An arginine on a target loop, offering a positive charge beside a patch of strand residues, is the most distinctive feature of this site. The target is an IrrE N-terminal-like domain-containing protein from Paucilactobacillus, possibly one domain of it, and the binder is a 71-residue minibinder. Every structure and outcome here is a model's prediction, plausible but untested.

Target sequence: MDDIVIDLCNYAMKHNIGFILTKHLDSSTVAAANTESRTIIVNTNYKDKRQIPLQFAHEIGHIVNGDHSMRALYFTPSRYGIELKANITALNLLAPYYLEDKPDEYVDVDSFMEMFAVPEHLRDAAEQVLYSND

Starting binder: MSKIEKKAKKLIKKVKKKLKKLKEKGKEGSEKYQILKFIYDMLRLILPNIEKGDPDPRDDPLLENFAKAIQ

Structure prediction before any mutation:
């Protein structure tokens, strides 16, 4: 199991968030959250393994942000509404792993987005997360 | 009743039966039980919107994948 995914599991547990990591879903099935039960399903059989941490962090973001829904919330790369807020939360959770042991002159949004397969719609959010501390 | 509604209800019944059998065998602590319980709870969450005729387009692929995961 990826060390980042393990850390996200620990983060979720600290926030009273339940999760199921499973290989038994189709390779195209994205992560989803049940905000009523505060539980997340993550497909570790997902076709692009680089994106699994982002999908998990996104669903954690829905729950931490207090998004309440009487329906499943699926990983969605939208740059609008509650999906954007969840994606910003997710990118903030992942940025430290990209930045670990990296000199500032080597920080580059393209390599960050490549590391986690961040969808192009989220480029502005990724730039904000990486560069706003300057 | 729509096809997705029939599929969801059929799957809820199957998962409920499997959960009952695992509970009878004292396996409520097993990983299999935890996965099935999550699937059951998710199905119960999405069913009302399906019954109202307002499913998420991704609910149907999820139901198919849950059916495979239960087998």
């Amino acid at each position: 199991m990826d060390d980042i995914v393990i850390d996200l599991c620990n983060y979720a547990m600290k926030h009273n968030i339940g999760f199921i990591l499973t290989k038994h879903l189709d390779s195209s099935t994205v992560a989803a959250a049940n905000t009523e039960s505060r539980t997340i399903i993550v497909n570790t059989n997902y076709k692009d393994k680089r994106q699994i941490p982002l999908q998990f962090a996104h669903e954690i973001g829905h729950i931490v942000n207090g998004d309440h829904s009487m329906r499943a919330l699926y990983f969605t790369p939208s740059r609008y509404g509650i999906e954007l807020k969840a994606n910003i939360t997710a990118l903030n959770l992942l940025a430290p792993y990209y930045l670990e042991d990296k000199p500032d002159e080597y920080v580059d949004v393209d390599s960050f987005m490549e590391m986690f397969a961040v969808p192009e719609h989220l480029r502005d959010a990724a730039e904000q997360v990486l560069y706003s501390n300057d | 009743m729509s096809k997705i509604e029939k599929k969801a209800k059929k799957l809820i019944k199957k998962v409920k039966k499997k959960l009952k059998k695992l509970k009878e065998k004292g396996k409520e602590g097993s990983e299999k039980y935890q996965i099935l319980k999550f699937i059951y709870d998710m199905l119960r969450l999405i069913l009302p919107n399906i019954e109202k005729g307002d499913p998420d387009p991704r609910d149907d692929p999820l139901l198919e994948n849950f059916a495979k995961a239960i087998q």

That arginine is the target's Arg71, and it forms a salt bridge with binder Asp54. Each round swaps binder residues in the baseline, the best design so far. Their contact partners are always target residues.

Q: Binder Gln34 grazes target Ile20, Leu45 rests on Asn34, Glu36, Met70 and Arg71, and Phe66 meets Ile41. What follows from Gln34 to Leu, Leu45 to Tyr and Phe66 to Met?

A: Predicted binding is far weaker, and the model finds no reliable placement for the binder. Tyrosine may crowd the target's loops, but no single swap can be blamed.

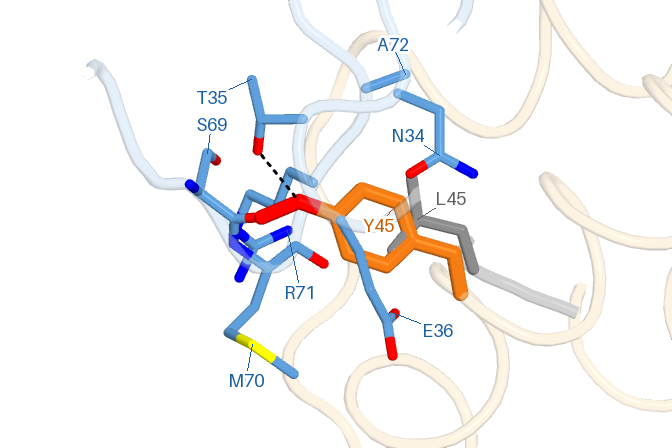
Leu45 to Tyr near target Asn34, Glu36, Met70 and Arg71, with the old side chain gray, the new one orange and target residues blue. Only one of the repeated predictions is pictured each time, with dashes for its possible hydrogen bonds; only those that persist from model to model count as bonds in the text.

Q: Binder Asp41, on helix 2, brushes target Asn34. How does Asp41 to Thr fare?

A: It is predicted to be harmful. Threonine gains a hydrogen bond to Asn34, so the contacts leave the loss unexplained. Its branched side chain may suit the helix poorly.

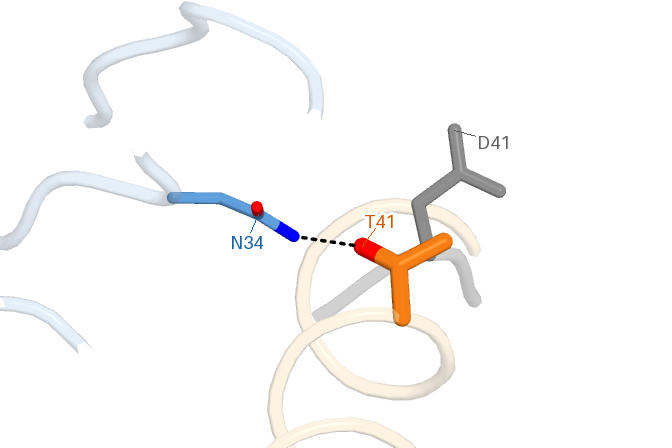
Asp41 to Thr beside target Asn34.

Q: Asn65, on helix 3, lies against target Leu25 and Asp26 and hydrogen-bonds to Thr29. What does Asn65 to Arg do?

A: Predicted binding is about unchanged. Arginine trades those partners for Tyr74, while binder Asp56 gains a salt bridge to Arg71. Gains and losses may cancel, and the baseline stays.

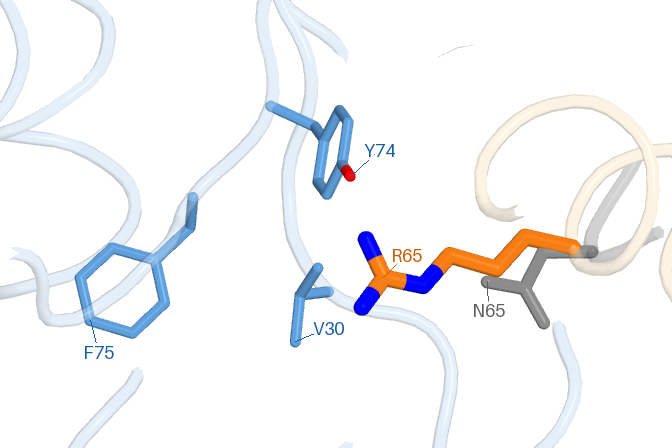
Asn65 to Arg near target Val30, Tyr74 and Phe75, with the old binder overlaid on the new pose.

Q: Met42 touches target Asn34 and Ala72, Phe66 touches Ile41, and Ala69 skims Leu25. What about Met42 to Phe, Phe66 to Ile and Ala69 to Met?

A: The design is predicted to bind worse. Phe42 covers Ala32, Ala33, Asn34 and Ile41 but leaves Ala72. Met69 reaches His24, and Ile66 has no lasting partner. The new packing apparently fails to replace the old.

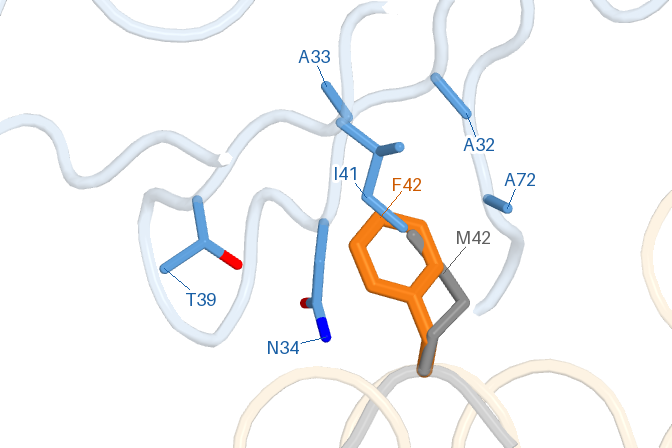
Met42 to Phe among target Ala32, Ala33, Asn34, Ile41 and Ala72.

Q: Binder Gln34 grazes target Ile20, Phe38 covers Ile20, Thr39, Ile40 and Ile41, and Leu45 sits by Glu36, Met70 and Arg71. What comes of Gln34 to His, Phe38 to Leu and Leu45 to Val?

A: Predicted binding is much weaker, with no dependable pose. Shrinking two hydrophobic side chains on helix 2 probably leaves the interface underfilled, though their effects are not separated.

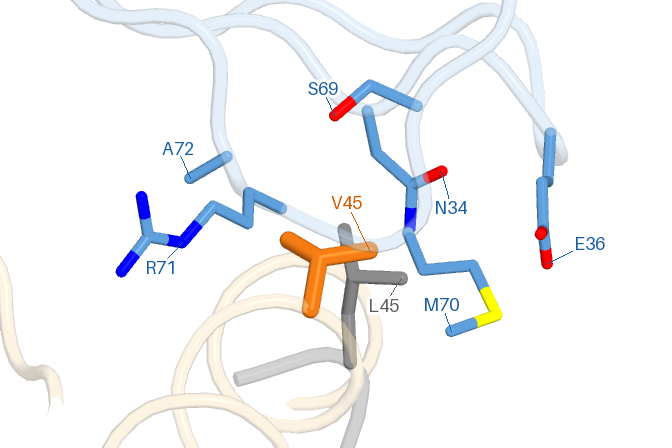
Leu45 to Val near target Asn34, Glu36, Met70 and Arg71.

Q: Asn65 still contacts target Leu25, Asp26 and Thr29. How does Asn65 to Gln compare?

A: Predicted binding is stronger, and this becomes the baseline. Glutamine keeps the Thr29 hydrogen bond. Binder Ile46 and Asp56 now touch Arg71, while Leu45 loses Arg71 and Leu62 loses Tyr74. The longer amide may let the binder settle more comfortably.

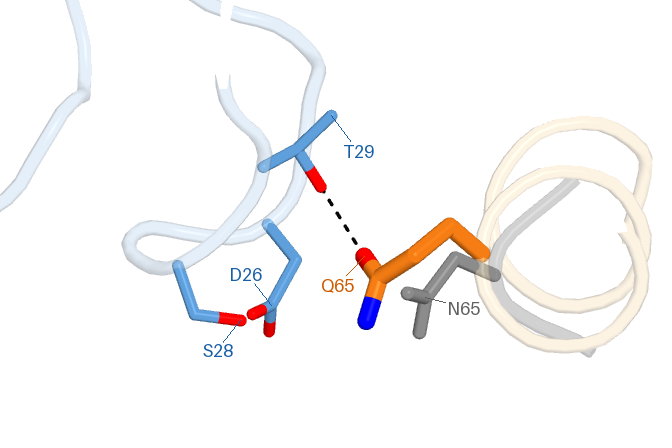
Asn65 to Gln near target Asp26, Ser28 and Thr29, with the old binder overlaid on the new pose.

Q: Phe38 now covers target Ile20, Ala32, Ala33, Thr39, Ile40 and Ile41. What happens with Phe38 to Tyr?

A: The swap is predicted to be harmful. Tyrosine hydrogen-bonds to the backbone of Ala32, Asn34 and Thr39, but packing on both alanines disappears. Binder Glu31 also loses Thr22, and Ile35 loses Ile41. The new bonds may not repay the cost of burying a hydroxyl.

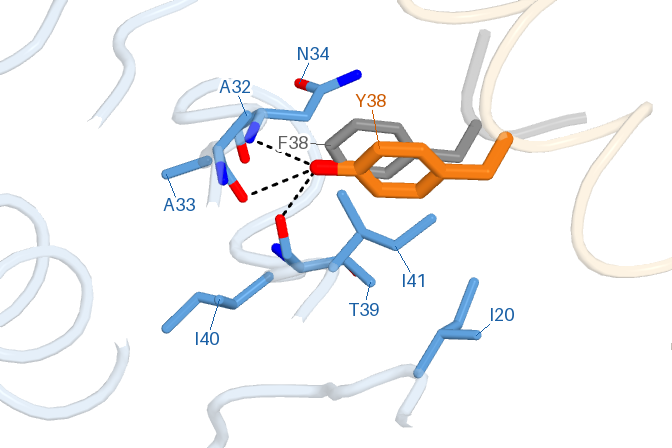
Phe38 to Tyr among target Ile20, Ala32, Asn34, Thr39 and Ile41.

Q: Pro48, on helix 2, has no regular partner. Loop residue Asp56 pairs with target Arg71, and Arg58, on helix 3, leans on Tyr74. What results from Pro48 to Arg, Asp56 to Ser and Arg58 to Gly?

A: This design is predicted to bind far better, and all three swaps enter the baseline. Arg48 forms a salt bridge with Glu36, Ser56 only brushes Ser69 and Arg71, and Gly58 has no stable contact. The new charge pair and the removal of a helix-straining proline may both help, but neither is tested alone.

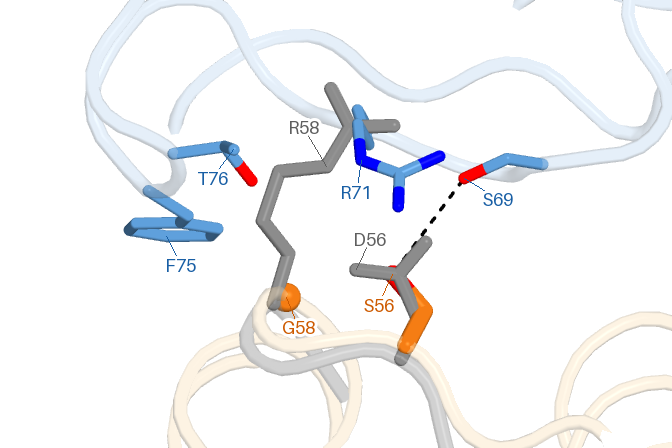
Arg58 to Gly and Asp56 to Ser near target Ser69, Arg71, Phe75 and Thr76, with the old binder overlaid on the new pose.

Q: Pro57, in the binder's loop, just grazes target Arg71. What is the effect of Pro57 to Glu?

A: It is predicted to be helpful and joins the baseline. Glu57 holds no steady contact, so the contacts offer no explanation. A freer loop or a negative charge near Arg71 might contribute.

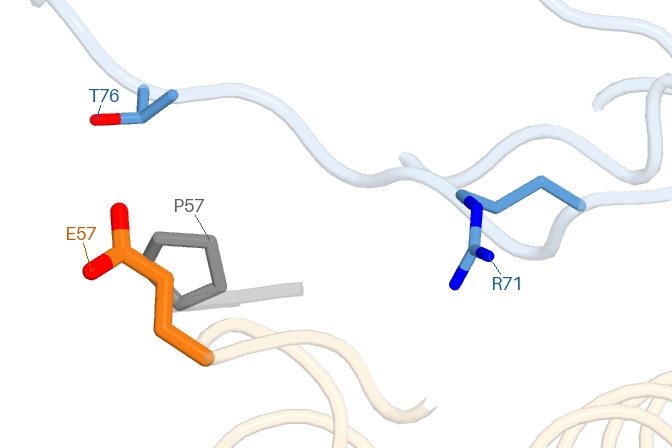
Pro57 to Glu near target Arg71 and Thr76.

Q: Lys68, on helix 3, forms a salt bridge with target Asp26. How does Lys68 to Arg turn out?

A: The swap is predicted to be harmless, but is not kept. Arginine preserves the bridge and adds a hydrogen bond to Ser28. Either positive side chain seems to serve.

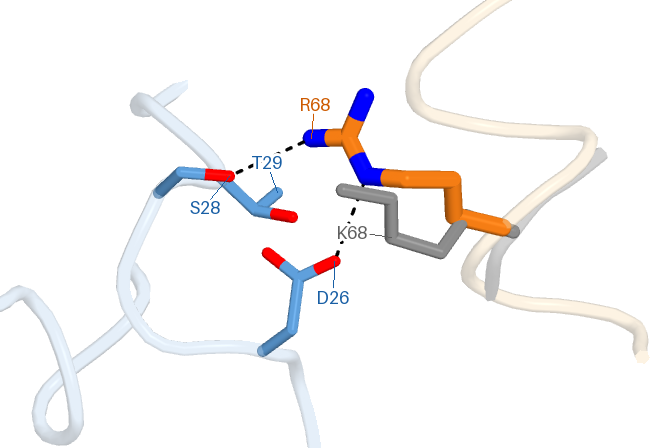
Lys68 to Arg near target Asp26, Ser28 and Thr29.

Q: Phe38 still covers target Ile20, Ala32, Ala33 and Thr39 through Ile41. What does Phe38 to Tyr do in the present baseline?

A: This time predicted binding is about level, and phenylalanine stays. The same backbone hydrogen bonds form, and binder Ile35 again loses Ile41. The hydroxyl's cost seems to depend on the surrounding design, and it brings no gain in either round.

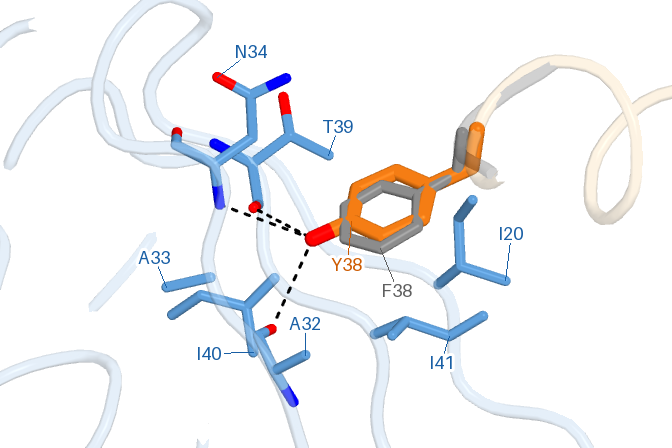
Phe38 to Tyr beside target Ala32, Ala33, Asn34 and Thr39.

Q: Ala69, on helix 3, skims target Leu25. What follows from Ala69 to Ile?

A: Predicted binding is weaker. Isoleucine presses against Leu25, but binder Phe38 loses Ala32 and Lys68 packs less on Asp26. The branched bulk may nudge the binder out of position.

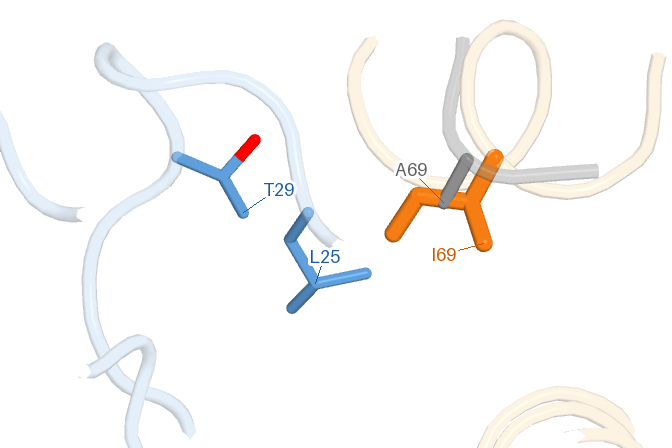
Ala69 to Ile near target Leu25 and Thr29.

Q: From that same light touch on Leu25, how does Ala69 to Glu fare?

A: It is predicted to be harmless, and alanine stays. Glutamate lies against Leu25, Asp26 and Thr29, hydrogen-bonding to Thr29 and the Asp26 backbone. Bringing a negative charge near Asp26 may offset those gains.

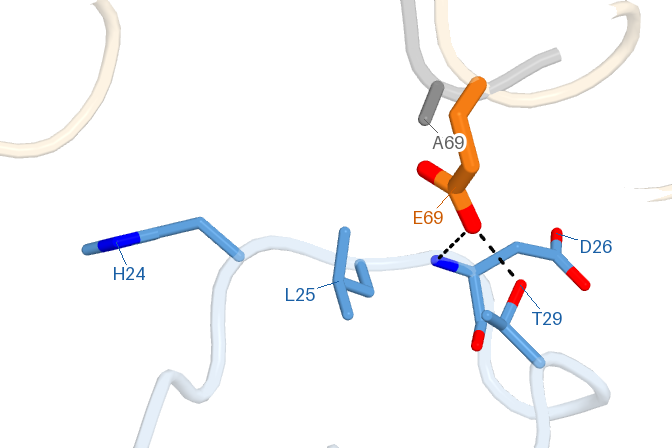
Ala69 to Glu near target His24, Leu25, Asp26 and Thr29.

Q: And what of Ala69 to Lys, again beside target Leu25?

A: The design is predicted to bind far worse. Lysine touches Leu25 and hydrogen-bonds to the His24 backbone. Meanwhile, binder Asp54 loses its backbone bond to Arg71, Leu62 loses Ala72, and Gln65 loses its bond to the Val30 backbone. One local gain appears to pull the wider interface askew.

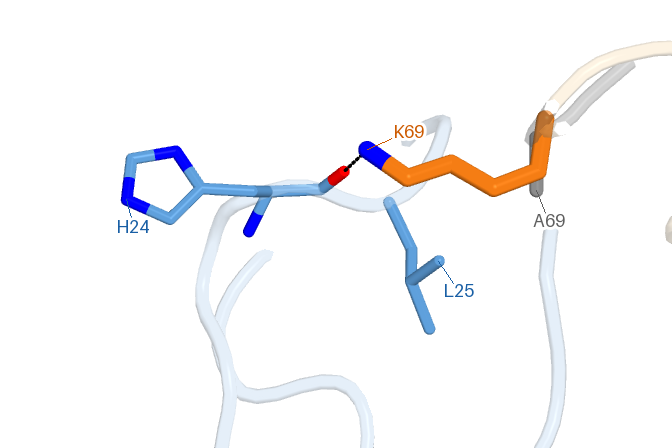
Ala69 to Lys beside target His24 and Leu25.

Q: Asn49 hydrogen-bonds to the target's Met70 backbone, Asp54 holds Arg71, and Leu62 spans Ala72, Leu73 and Tyr74. What happens with Asn49 to Asp, Asp54 to Asn and Leu62 to Val?

A: Together they are predicted to be very harmful. Asp49 takes over the Arg71 salt bridge but gives up the Met70 bond. Asn54 disengages, and Val62 reaches only Tyr74. Relocating the charge seemingly cannot make up for the lost hydrogen bonds and packing.

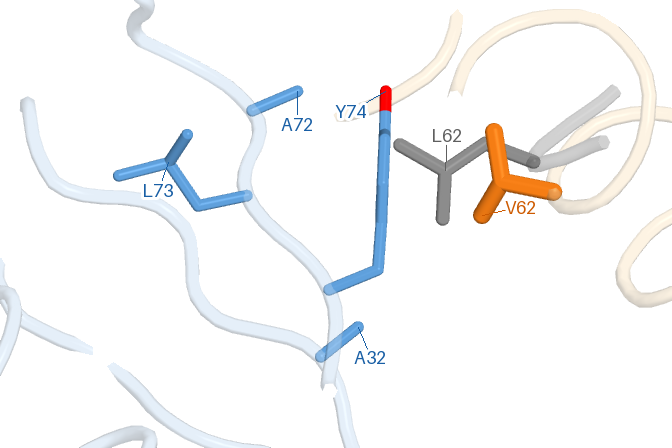
Leu62 to Val near target Ala32, Ala72, Leu73 and Tyr74.

Q: Leu45 contacts target Glu36, Met70, Arg71 and Ala72, Arg48 pairs with Glu36, and Leu62 spans Ala72 through Tyr74. What about Leu45 to Phe, Arg48 to Asn and Leu62 to Ile?

A: Predicted binding is far weaker. Phe45 keeps only Glu36, Ile62 keeps only Tyr74, and neutral Asn48 forms no bridge. Binder Asp54 also releases Arg71. Losing both charge pairs along with leucine's fit is a likely cause.

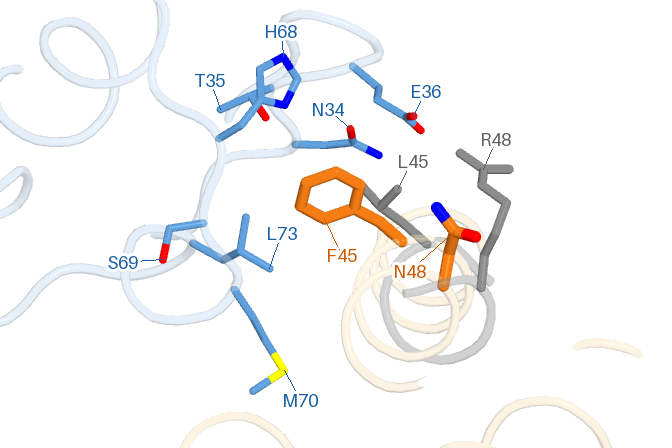
Leu45 to Phe and Arg48 to Asn near target Asn34, Glu36 and Met70.

Q: Ile35 touches target Thr22 and Ile41, Leu45 lies on Glu36 and Met70 through Ala72, and Ala67 has no regular partner. What comes of Ile35 to Val, Leu45 to Ile and Ala67 to Lys?

A: The result is predicted to bind worse, although binder Glu31 gains contacts with Thr22 and His24. Val35 keeps both partners and Lys67 finds none. Ile45 loses Met70 and Ala72, which makes its earlier branch point a suspect, though an unproven one.

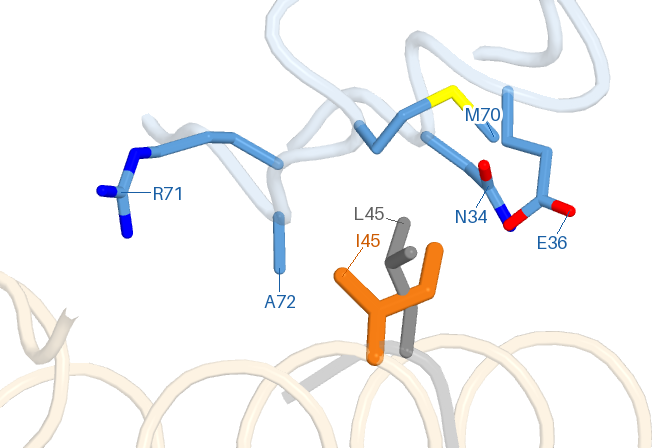
Leu45 to Ile near target Glu36, Met70, Arg71 and Ala72.

Q: Phe38 covers the target's strands, Arg48 pairs with Glu36, and Gln65 touches Thr29 and bonds to the Val30 backbone. What results from Phe38 to Met, Arg48 to Lys and Gln65 to Asn?

A: Predicted binding is much weaker. Lys48 keeps the bridge, but Met38 loses Ala32 and Ala33, and Asn65 misses Val30. Binder Lys68 also loses its Asp26 bridge. Giving up the ring and shortening the amide may both matter.

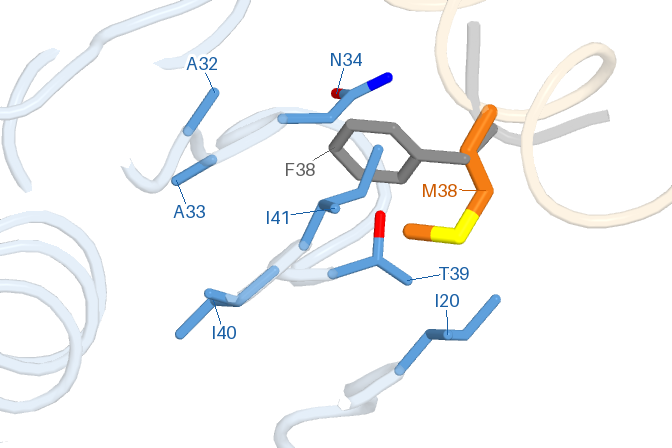
Phe38 to Met among target Ile20, Ala32, Ala33, Thr39 and Ile41.

The best design carries Pro48 to Arg, Asp56 to Ser, Pro57 to Glu, Arg58 to Gly and Asn65 to Gln. It has a confidently modelled interface and is predicted to bind far better than the start.

Final binder: MSKIEKKAKKLIKKVKKKLKKLKEKGKEGSEKYQILKFIYDMLRLILRNIEKGDPSEGDDPLLEQFAKAIQ

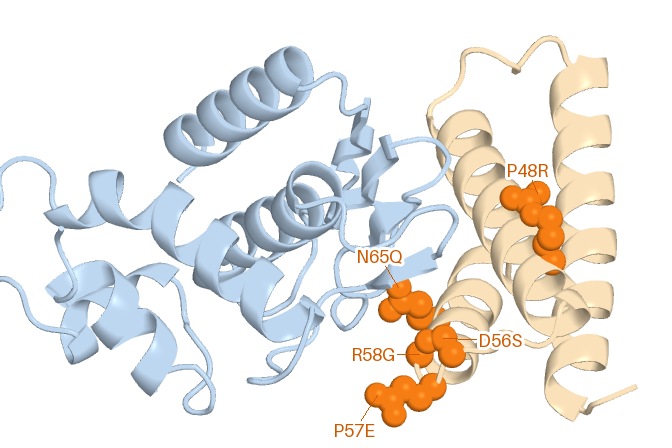
The final complex, with the target pale blue, the binder pale orange and side chains that differ from the start as orange spheres.

The predictions favor a hydrophobic center: binder Phe38 over the target's Ile20, Ala32, Ala33 and Thr39 through Ile41, flanked by Ile35 and Met42, with leucines at 45 and 62 along the stretch from Met70 to Tyr74. Around it they favor matched charges, with binder Asp54 on Arg71, Arg48 on Glu36, and lysine or arginine at 68 on Asp26. Binder Asn49 and Gln65 supply amides to the target backbone, and Glu57 is preferred to proline.

They disfavor isoleucine or lysine at binder position 69 and threonine at 41, and find no advantage in tyrosine at 38. Designs that shrink Phe38 or replace either leucine are all predicted to bind worse, though those swaps always come with others. Avoid gaining a contact at the expense of the ones already holding the interface together.